Scientist: The target is a PadR family transcriptional regulator from Methylococcaceae.

Target sequence: MTKPTQQKLVTLGDLEKFILLAILNNRNYCYGVEIKNNIKERIDKDISVGALYTTLDRLENKGLVKAELGEATEERGGRAKKYFQVTALGQKTLYASLREVAQMQTNSKPIAI

Starting binder: SLEELERIMAERKRNLERLYKRLAELLDEGNVSEATIEEIVETFAAIIKLQLAYNRVRREFEEEEANQ

The predicted pose of the binder on its target:
């Protein structure tokens, strides 16, 4: 009596795609908090900070994003925040992936659903 | 309740197909501008939200089948 049910539509791949889109849509310059807020605002999902940064690390390891420390204010304790940008490879990969998914779904029944 | 679930799933499937067609149109322009990126974000977000809602309905259907 095995249930083959997948509980979540938003998979690691879909979340990765949306994160890349969110960064690009923010002038390709985004702090993690801005990405988290965009995910909540647009898809009504309150992703944990840990899950977000795990995903961002994965994207960075794949060369799809780069992370750099933003400016720290010396007088106010020097806390630098990481910001993220989509690389050229990331943009190419993202749009190719989105085209594939859109074409597969319009040619047949939805696979992920 | 099964008839209701089937109707909901069919409606969501049609909406999902429409959103994927829109996504394909936006990506088929060759050059993705900043204005096009916003539309792609909106469309893909709607797809994700609809997929989540569809899977919820599908799970409820499967739970009802298992309880019968």

Colleague: The structures and effects discussed here come from a structural model, so they are plausible predictions that no measurement has confirmed.

Scientist: What happens with Val41Tyr, in the binder's second helix?

Colleague: It ranks higher and becomes the template. Valine lies against the target's Phe18, Leu21, Asn25 and Arg42. Tyrosine keeps those contacts, reaches Ala22 and hydrogen-bonds to Asn38, and the pose shifts. A ring with a polar tip probably suits this partly oily, partly polar patch.

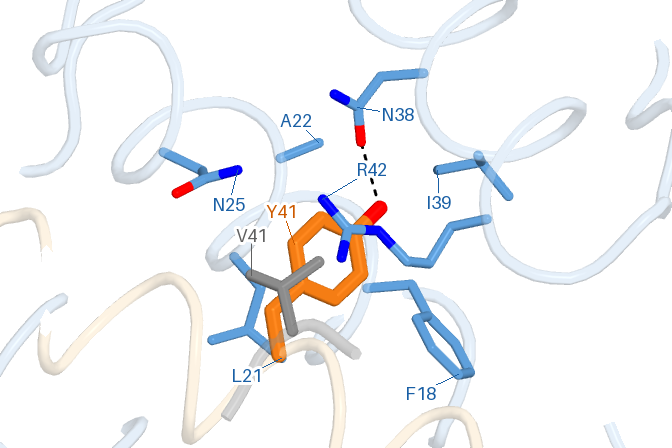
Val41Tyr among target Phe18, Leu21, Asn25, Asn38 and Arg42, with the old side chain gray, the new one orange and the target's residues blue. Throughout, dashed lines are the polar contacts of just the one model drawn; a bond that most other predictions lack is treated as absent in the text.

Scientist: And Asn55Trp, farther along that helix?

Colleague: The ranking is about the same, so the template stays. Asparagine only grazes the target's Pro110, whereas tryptophan rests against Ser108, Lys109 and Pro110 and hydrogen-bonds to the Ser108 backbone. Extra contact with the target's tail brings no evident benefit here.

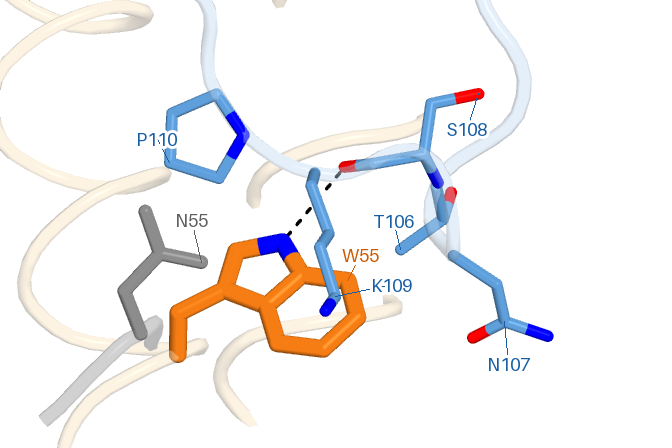
Asn55Trp beside target Ser108, Lys109 and Pro110.

Scientist: What about Ile40Gly, also in the second helix?

Colleague: That ranks far lower, and the model cannot place the binder reliably. Isoleucine makes only light contact with the target's Leu21 and Leu98, so it may matter more for supporting the binder's fold. Glycine removes that hydrophobic bulk and tends to destabilize helices.

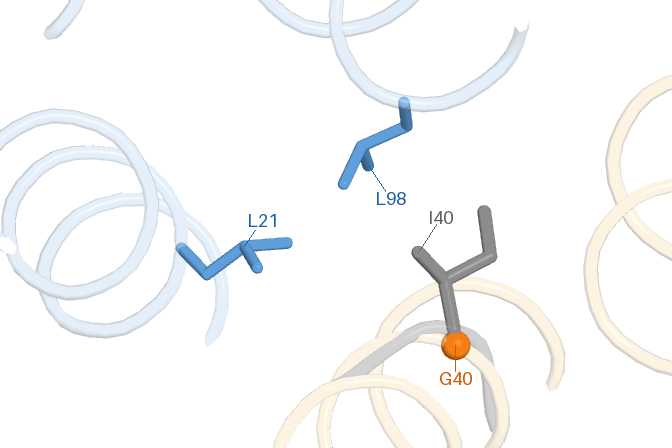
Ile40Gly near target Leu21 and Leu98.

Scientist: How does Lys13Tyr/Glu38Val/Ala45Gly/Gln51Met fare?

Colleague: Lower than the template. In the first helix, Tyr13 gives up lysine's contact with target Thr106. In the second, Val38 still touches target Arg42 but lacks glutamate's salt bridge to it and hydrogen bond to Asn25. Gly45 loses alanine's contact with that arginine, and Met51 finds no lasting partner. No single replacement can be blamed.

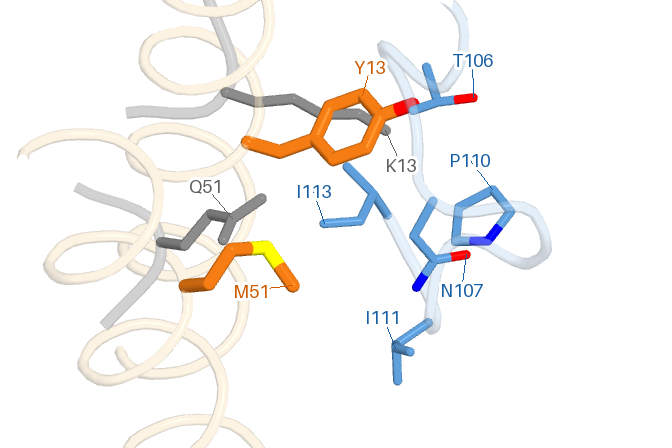
Lys13Tyr and Gln51Met near target Thr106, Pro110, Ile111 and Ile113.

Scientist: What does Ile40Tyr do?

Colleague: It ranks far lower, with no dependable placement on the target. The ring may be too large for the space isoleucine occupies by target Leu21 and Leu98. Together with the glycine result, this suggests that the position needs a hydrophobic side chain of a particular size.

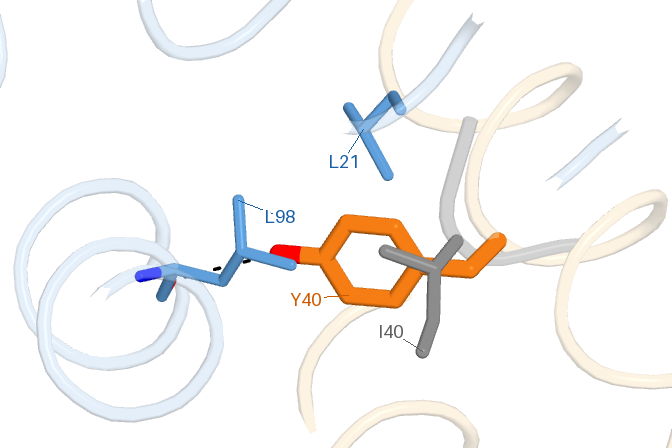
Ile40Tyr near target Leu21 and Leu98.

Scientist: And Ile37Val, a helical turn earlier?

Colleague: Its rank hardly moves, and isoleucine stays. The shorter valine still meets the target's Leu24 and Asn25 but no longer reaches Tyr95, a contact that appears dispensable.

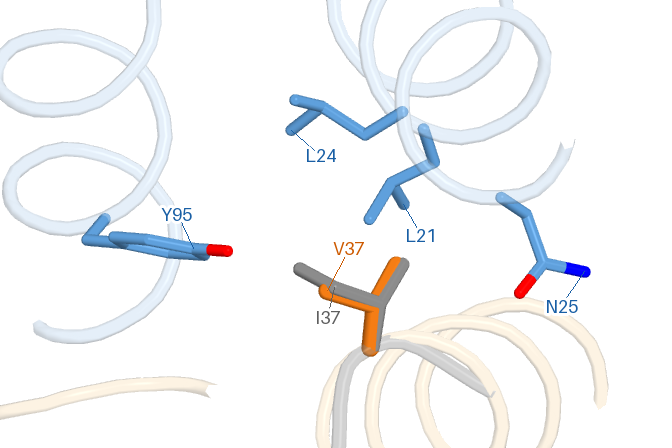
Ile37Val with target Leu24, Asn25 and Tyr95.

Scientist: How about Tyr20Phe/Leu27Met/Glu38Leu/Glu42Gln?

Colleague: This variant ranks lower. In the first helix, Phe20 keeps target Val101 and adds Gln105, while Met27 meets Tyr95, Leu98 and Arg99 as leucine does. Position 42 only brushes target Arg42 either way. Leu38 forfeits glutamate's bonds to target Asn25 and Arg42, and the binder's Ala45 and Lys49 lose contacts nearby. That side of the interface may loosen, though the responsible replacement is unclear.

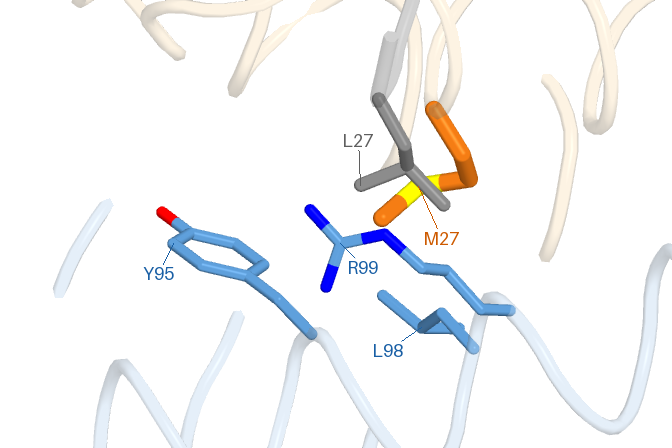
Leu27Met against target Tyr95, Leu98 and Arg99.

Scientist: What comes of Ala24Val in the first helix?

Colleague: A lower rank. Alanine just skims the target's Ala102, and valine presses against Ala102 and Gln103. Meanwhile the binder's Leu23 and Phe44 both lose target Val101. The branched side chain may hold the helices apart, gaining local contact at its neighbours' expense.

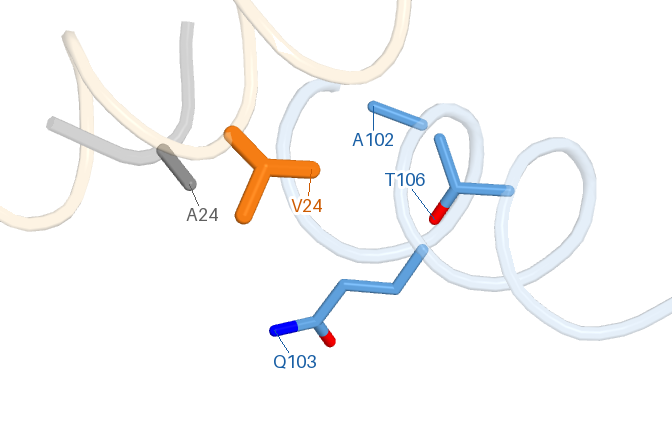
Ala24Val facing target Ala102 and Gln103.

Scientist: And Asn55Asp?

Colleague: It ranks level with the template, which keeps asparagine. The faint touch on target Pro110 disappears, and aspartate forms nothing steady. Since tryptophan is also neutral, this position seems to matter little.

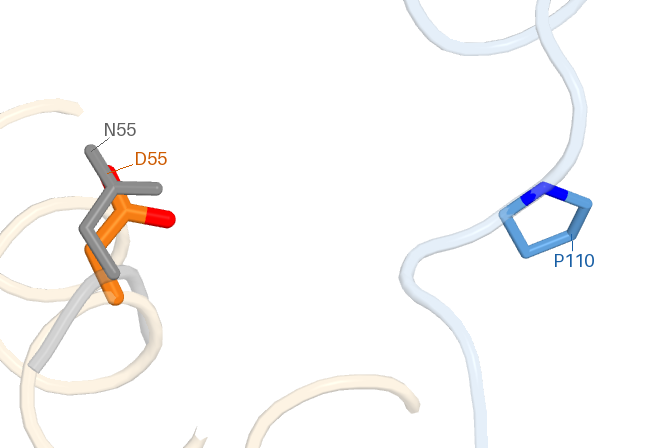
Asn55Asp near target Pro110.

Scientist: What about Lys13Ser/Tyr20Arg/Glu34Gln/Glu38Gly?

Colleague: That combination ranks higher and is the new template. Ser13 adds a hydrogen bond to target Thr106, which lysine only touches. Arg20 trades tyrosine's contact with target Val101 for Ala102 and Met104, and also bonds to Thr106. The binder's Leu16, Gln51 and Tyr54 gather around that threonine too.

Early in the second helix, Gln34 hydrogen-bonds to the backbone of target Leu24 and Asn25 and lies against Arg27, where glutamate makes little contact. Its amide can donate hydrogen bonds, which a carboxylate cannot. Gly38 gives up the bonds to target Asn25 and Arg42, so those are not indispensable. The new polar contacts may outweigh that loss, but the credit belongs to the set.

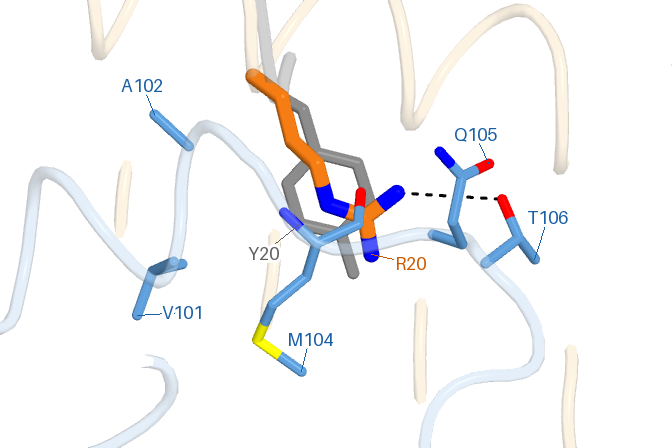
Tyr20Arg with target Val101, Ala102, Met104 and Thr106.

Scientist: Does Arg14Glu, in the first helix, change anything?

Colleague: The ranking is essentially unchanged, and arginine stays. Neither side chain holds a contact with the target. Hydrogen bonds from the binder's Ser13, Gln51 and Tyr54 to target Thr106 and Asn107 drop out without penalty, which cautions against relying on them.

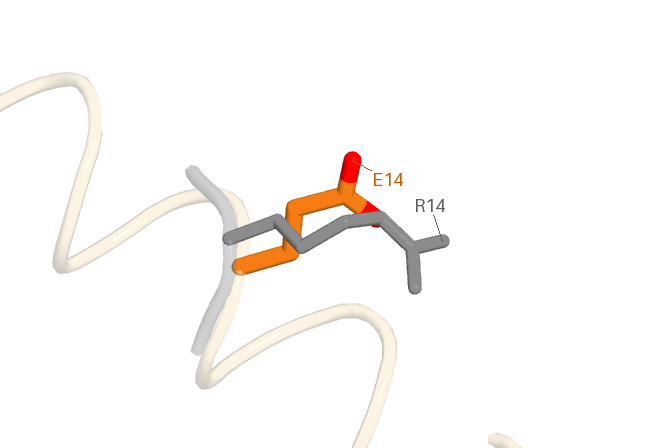
Arg14Glu, with no target residue close enough to be drawn.

Scientist: And Glu6Ala, near the binder's N-terminus?

Colleague: It ranks about the same and is not kept. Glutamate has no regular partner, while alanine touches Ile113 at the target's very end. The same hydrogen bonds to Thr106 and Asn107 vanish, again with no apparent cost.

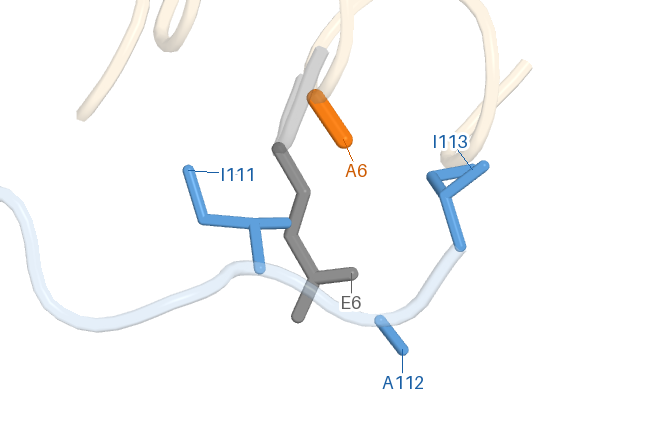
Glu6Ala near target Ile111, Ala112 and Ile113.

Scientist: How does Ala24Gly turn out?

Colleague: It ranks lower. Alanine's light touch on target Ala102 goes, and the pose shifts. The binder's Leu23 gains target Leu98 and Arg99, but its Leu16 loses Thr106 and its Arg20 loses Met104. With valine also lower, alanine seems to offer both a close fit and good helix stability.

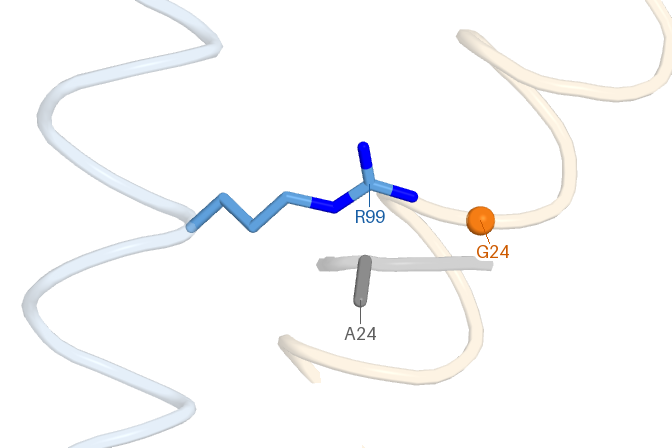
Ala24Gly near target Arg99, with the old binder laid onto the new pose.

Scientist: What about Ile48Val in the second helix?

Colleague: There is no real change in rank, so the template stands. Both side chains rest on the target's Phe18, and the smaller one apparently covers that ring well enough.

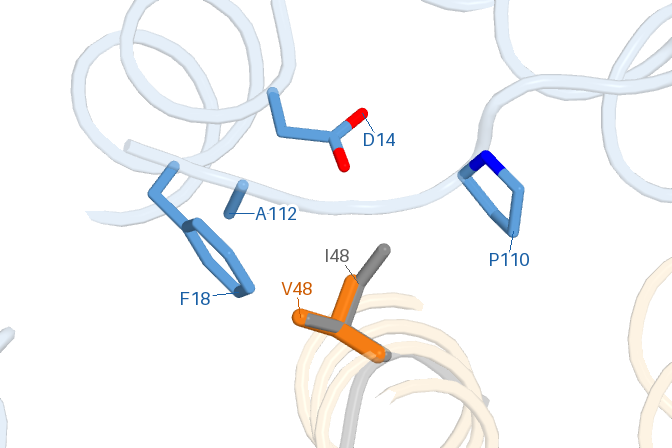
Ile48Val beside target Asp14 and Phe18.

Scientist: And Gly38Asn/Phe44Ile/Ala45Leu/Gln51Asn?

Colleague: Far lower, with a pose too uncertain to give new contacts. In the template, Phe44 spans the target's Lys17, Phe18, Leu21, Leu98 and Val101, Gln51 bonds to the Thr106 backbone, and Gly38 and Ala45 make only glancing contact. Losing the central aromatic ring is a plausible cause, but leucine at 45 or the other replacements could contribute.

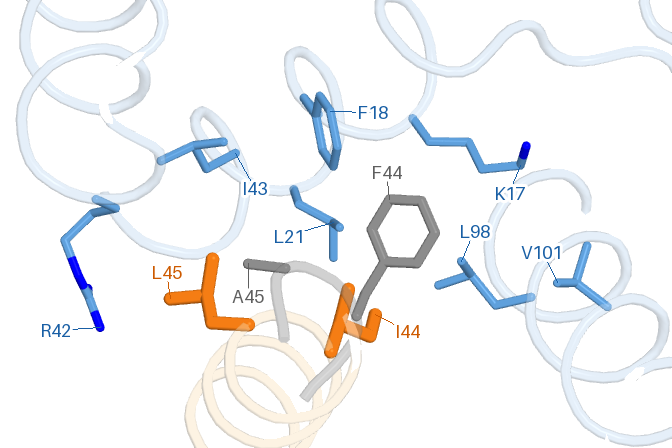
Phe44Ile and Ala45Leu among target Phe18, Leu21, Ile43, Leu98 and Val101.

Scientist: Where does Leu23Met/Ala45Leu/Lys49Arg/Arg58Ile land?

Colleague: It ranks far lower. Met23 keeps target Ala102 but exchanges Val101 for Leu98. Leu45 pushes up against target Phe18, Arg42 and Ile43, Arg49 keeps lysine's bond to the Arg42 backbone but loses Ile43, and Ile58 loses a faint contact with Asn107. The binder's Ser13 and Leu16 also leave target Thr106. Added bulk may unseat the helices, though these replacements cannot be separated.

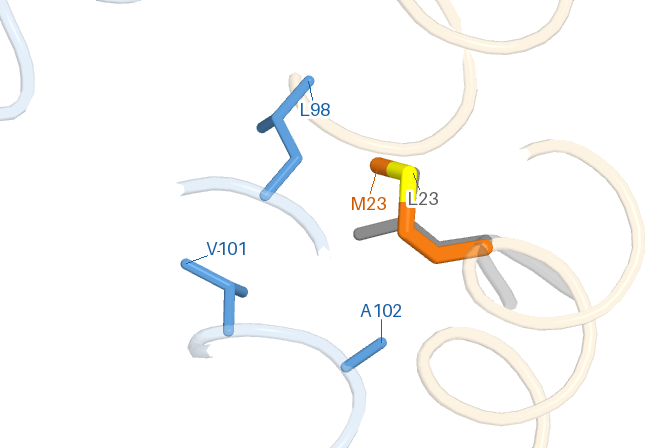
Leu23Met with target Leu98, Val101 and Ala102.

Scientist: What happens with Val32His/Ile40Asn/Ala45Phe/Tyr54Phe?

Colleague: The variant ranks lower. His32, in the binder's loop, touches target Tyr95 as valine does. Phe45 reaches target Phe18, Ile43 and Lys45, yet the binder's Phe44 loses Leu21. Phe54 keeps target Thr106 but lacks the hydroxyl that bonds to Asn107. Asn40, still only lightly in contact, puts a polar group where isoleucine seems important. That is one possible cause among several.

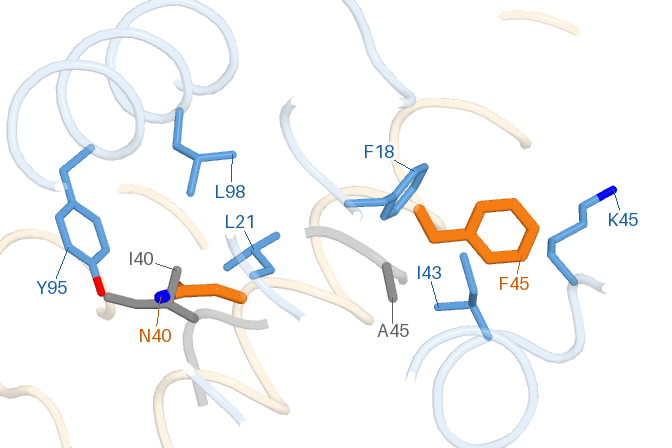
Ala45Phe and Ile40Asn near target Phe18, Leu21, Ile43, Lys45 and Tyr95.

Scientist: And Glu42Ser, in the second helix?

Colleague: It ranks on a par with the template, so glutamate remains. In this template glutamate forms a salt bridge with the target's Arg42, and serine substitutes a hydrogen bond. The charge does not appear necessary.

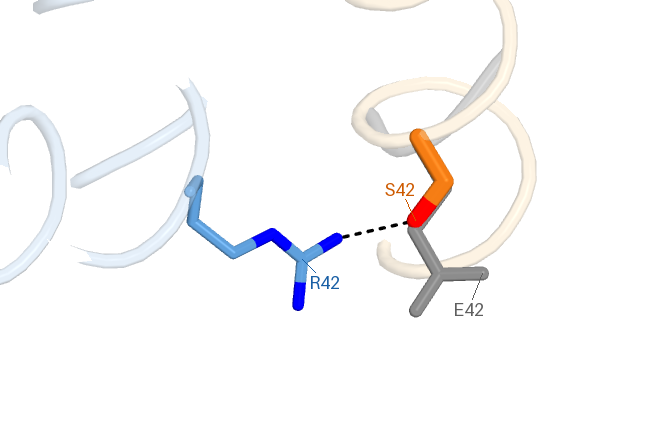
Glu42Ser facing target Arg42.

Scientist: How about Leu23Ile/Leu27Met/Gln34Glu/Ile37Met?

Colleague: This one ranks far lower. Ile23 meets target Leu98 and Arg99 instead of Val101 and Ala102, and Met27 retains only Arg99, losing Tyr95 and Leu98. Glu34 cannot donate glutamine's hydrogen bonds to the target backbone, and Met37 swaps target Asn25 for Tyr95. The binder's Ser13 and Leu16 also lose target Thr106. Together, the replacements seem to upset how both helices sit.

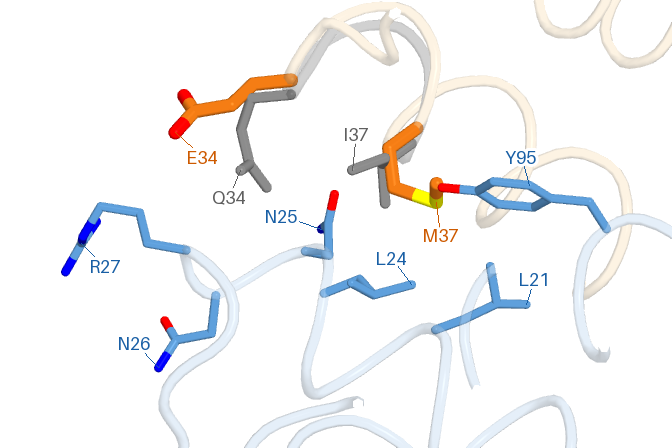
Ile37Met and Gln34Glu near target Leu24, Asn25, Arg27 and Tyr95.

Scientist: Which design comes out best overall?

Colleague: The template carrying Lys13Ser/Tyr20Arg/Glu34Gln/Glu38Gly/Val41Tyr. It ranks far higher than the start and its predicted interface is confident, although whether it really binds is unknown.

Final binder: SLEELERIMAERSRNLERLRKRLAELLDEGNVSQATIGEIYETFAAIIKLQLAYNRVRREFEEEEANQ

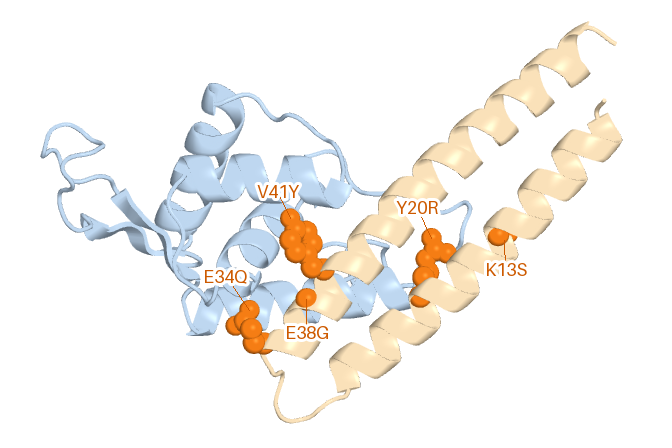
The final complex, with the target pale blue, the binder pale orange and the side chains that differ from the start as orange spheres.

Scientist: So what does this target want from a binder?

Colleague: The predictions favor a hydrophobic centre with polar edges. The binder's Phe44 sits among target Phe18, Leu21, Leu98 and Val101, and Tyr41 fills the adjoining patch while bonding to Asn38. Tyr41 is the only gain traced to a single replacement. Binder Leu23 and Leu27 cover the target helix from Tyr95 to Ala102, and either isoleucine or valine serves at binder positions 37 and 48.

At the edges, the predictions favor hydrogen-bond donors, though only as part of a set: Gln34 toward the backbone of target Leu24 and Asn25, and Ser13 and Arg20 toward Thr106. Binder positions 6, 14, 42 and 55 tolerate the replacements tried, and extra contact with the target's tail earns nothing.

The predictions argue against changing the size of the binder's Ile40 or Ala24, even though both make little target contact. Bulk at binder position 45 and replacements of Leu23, Leu27 or Phe44 also call for caution, although that evidence comes only from combined variants.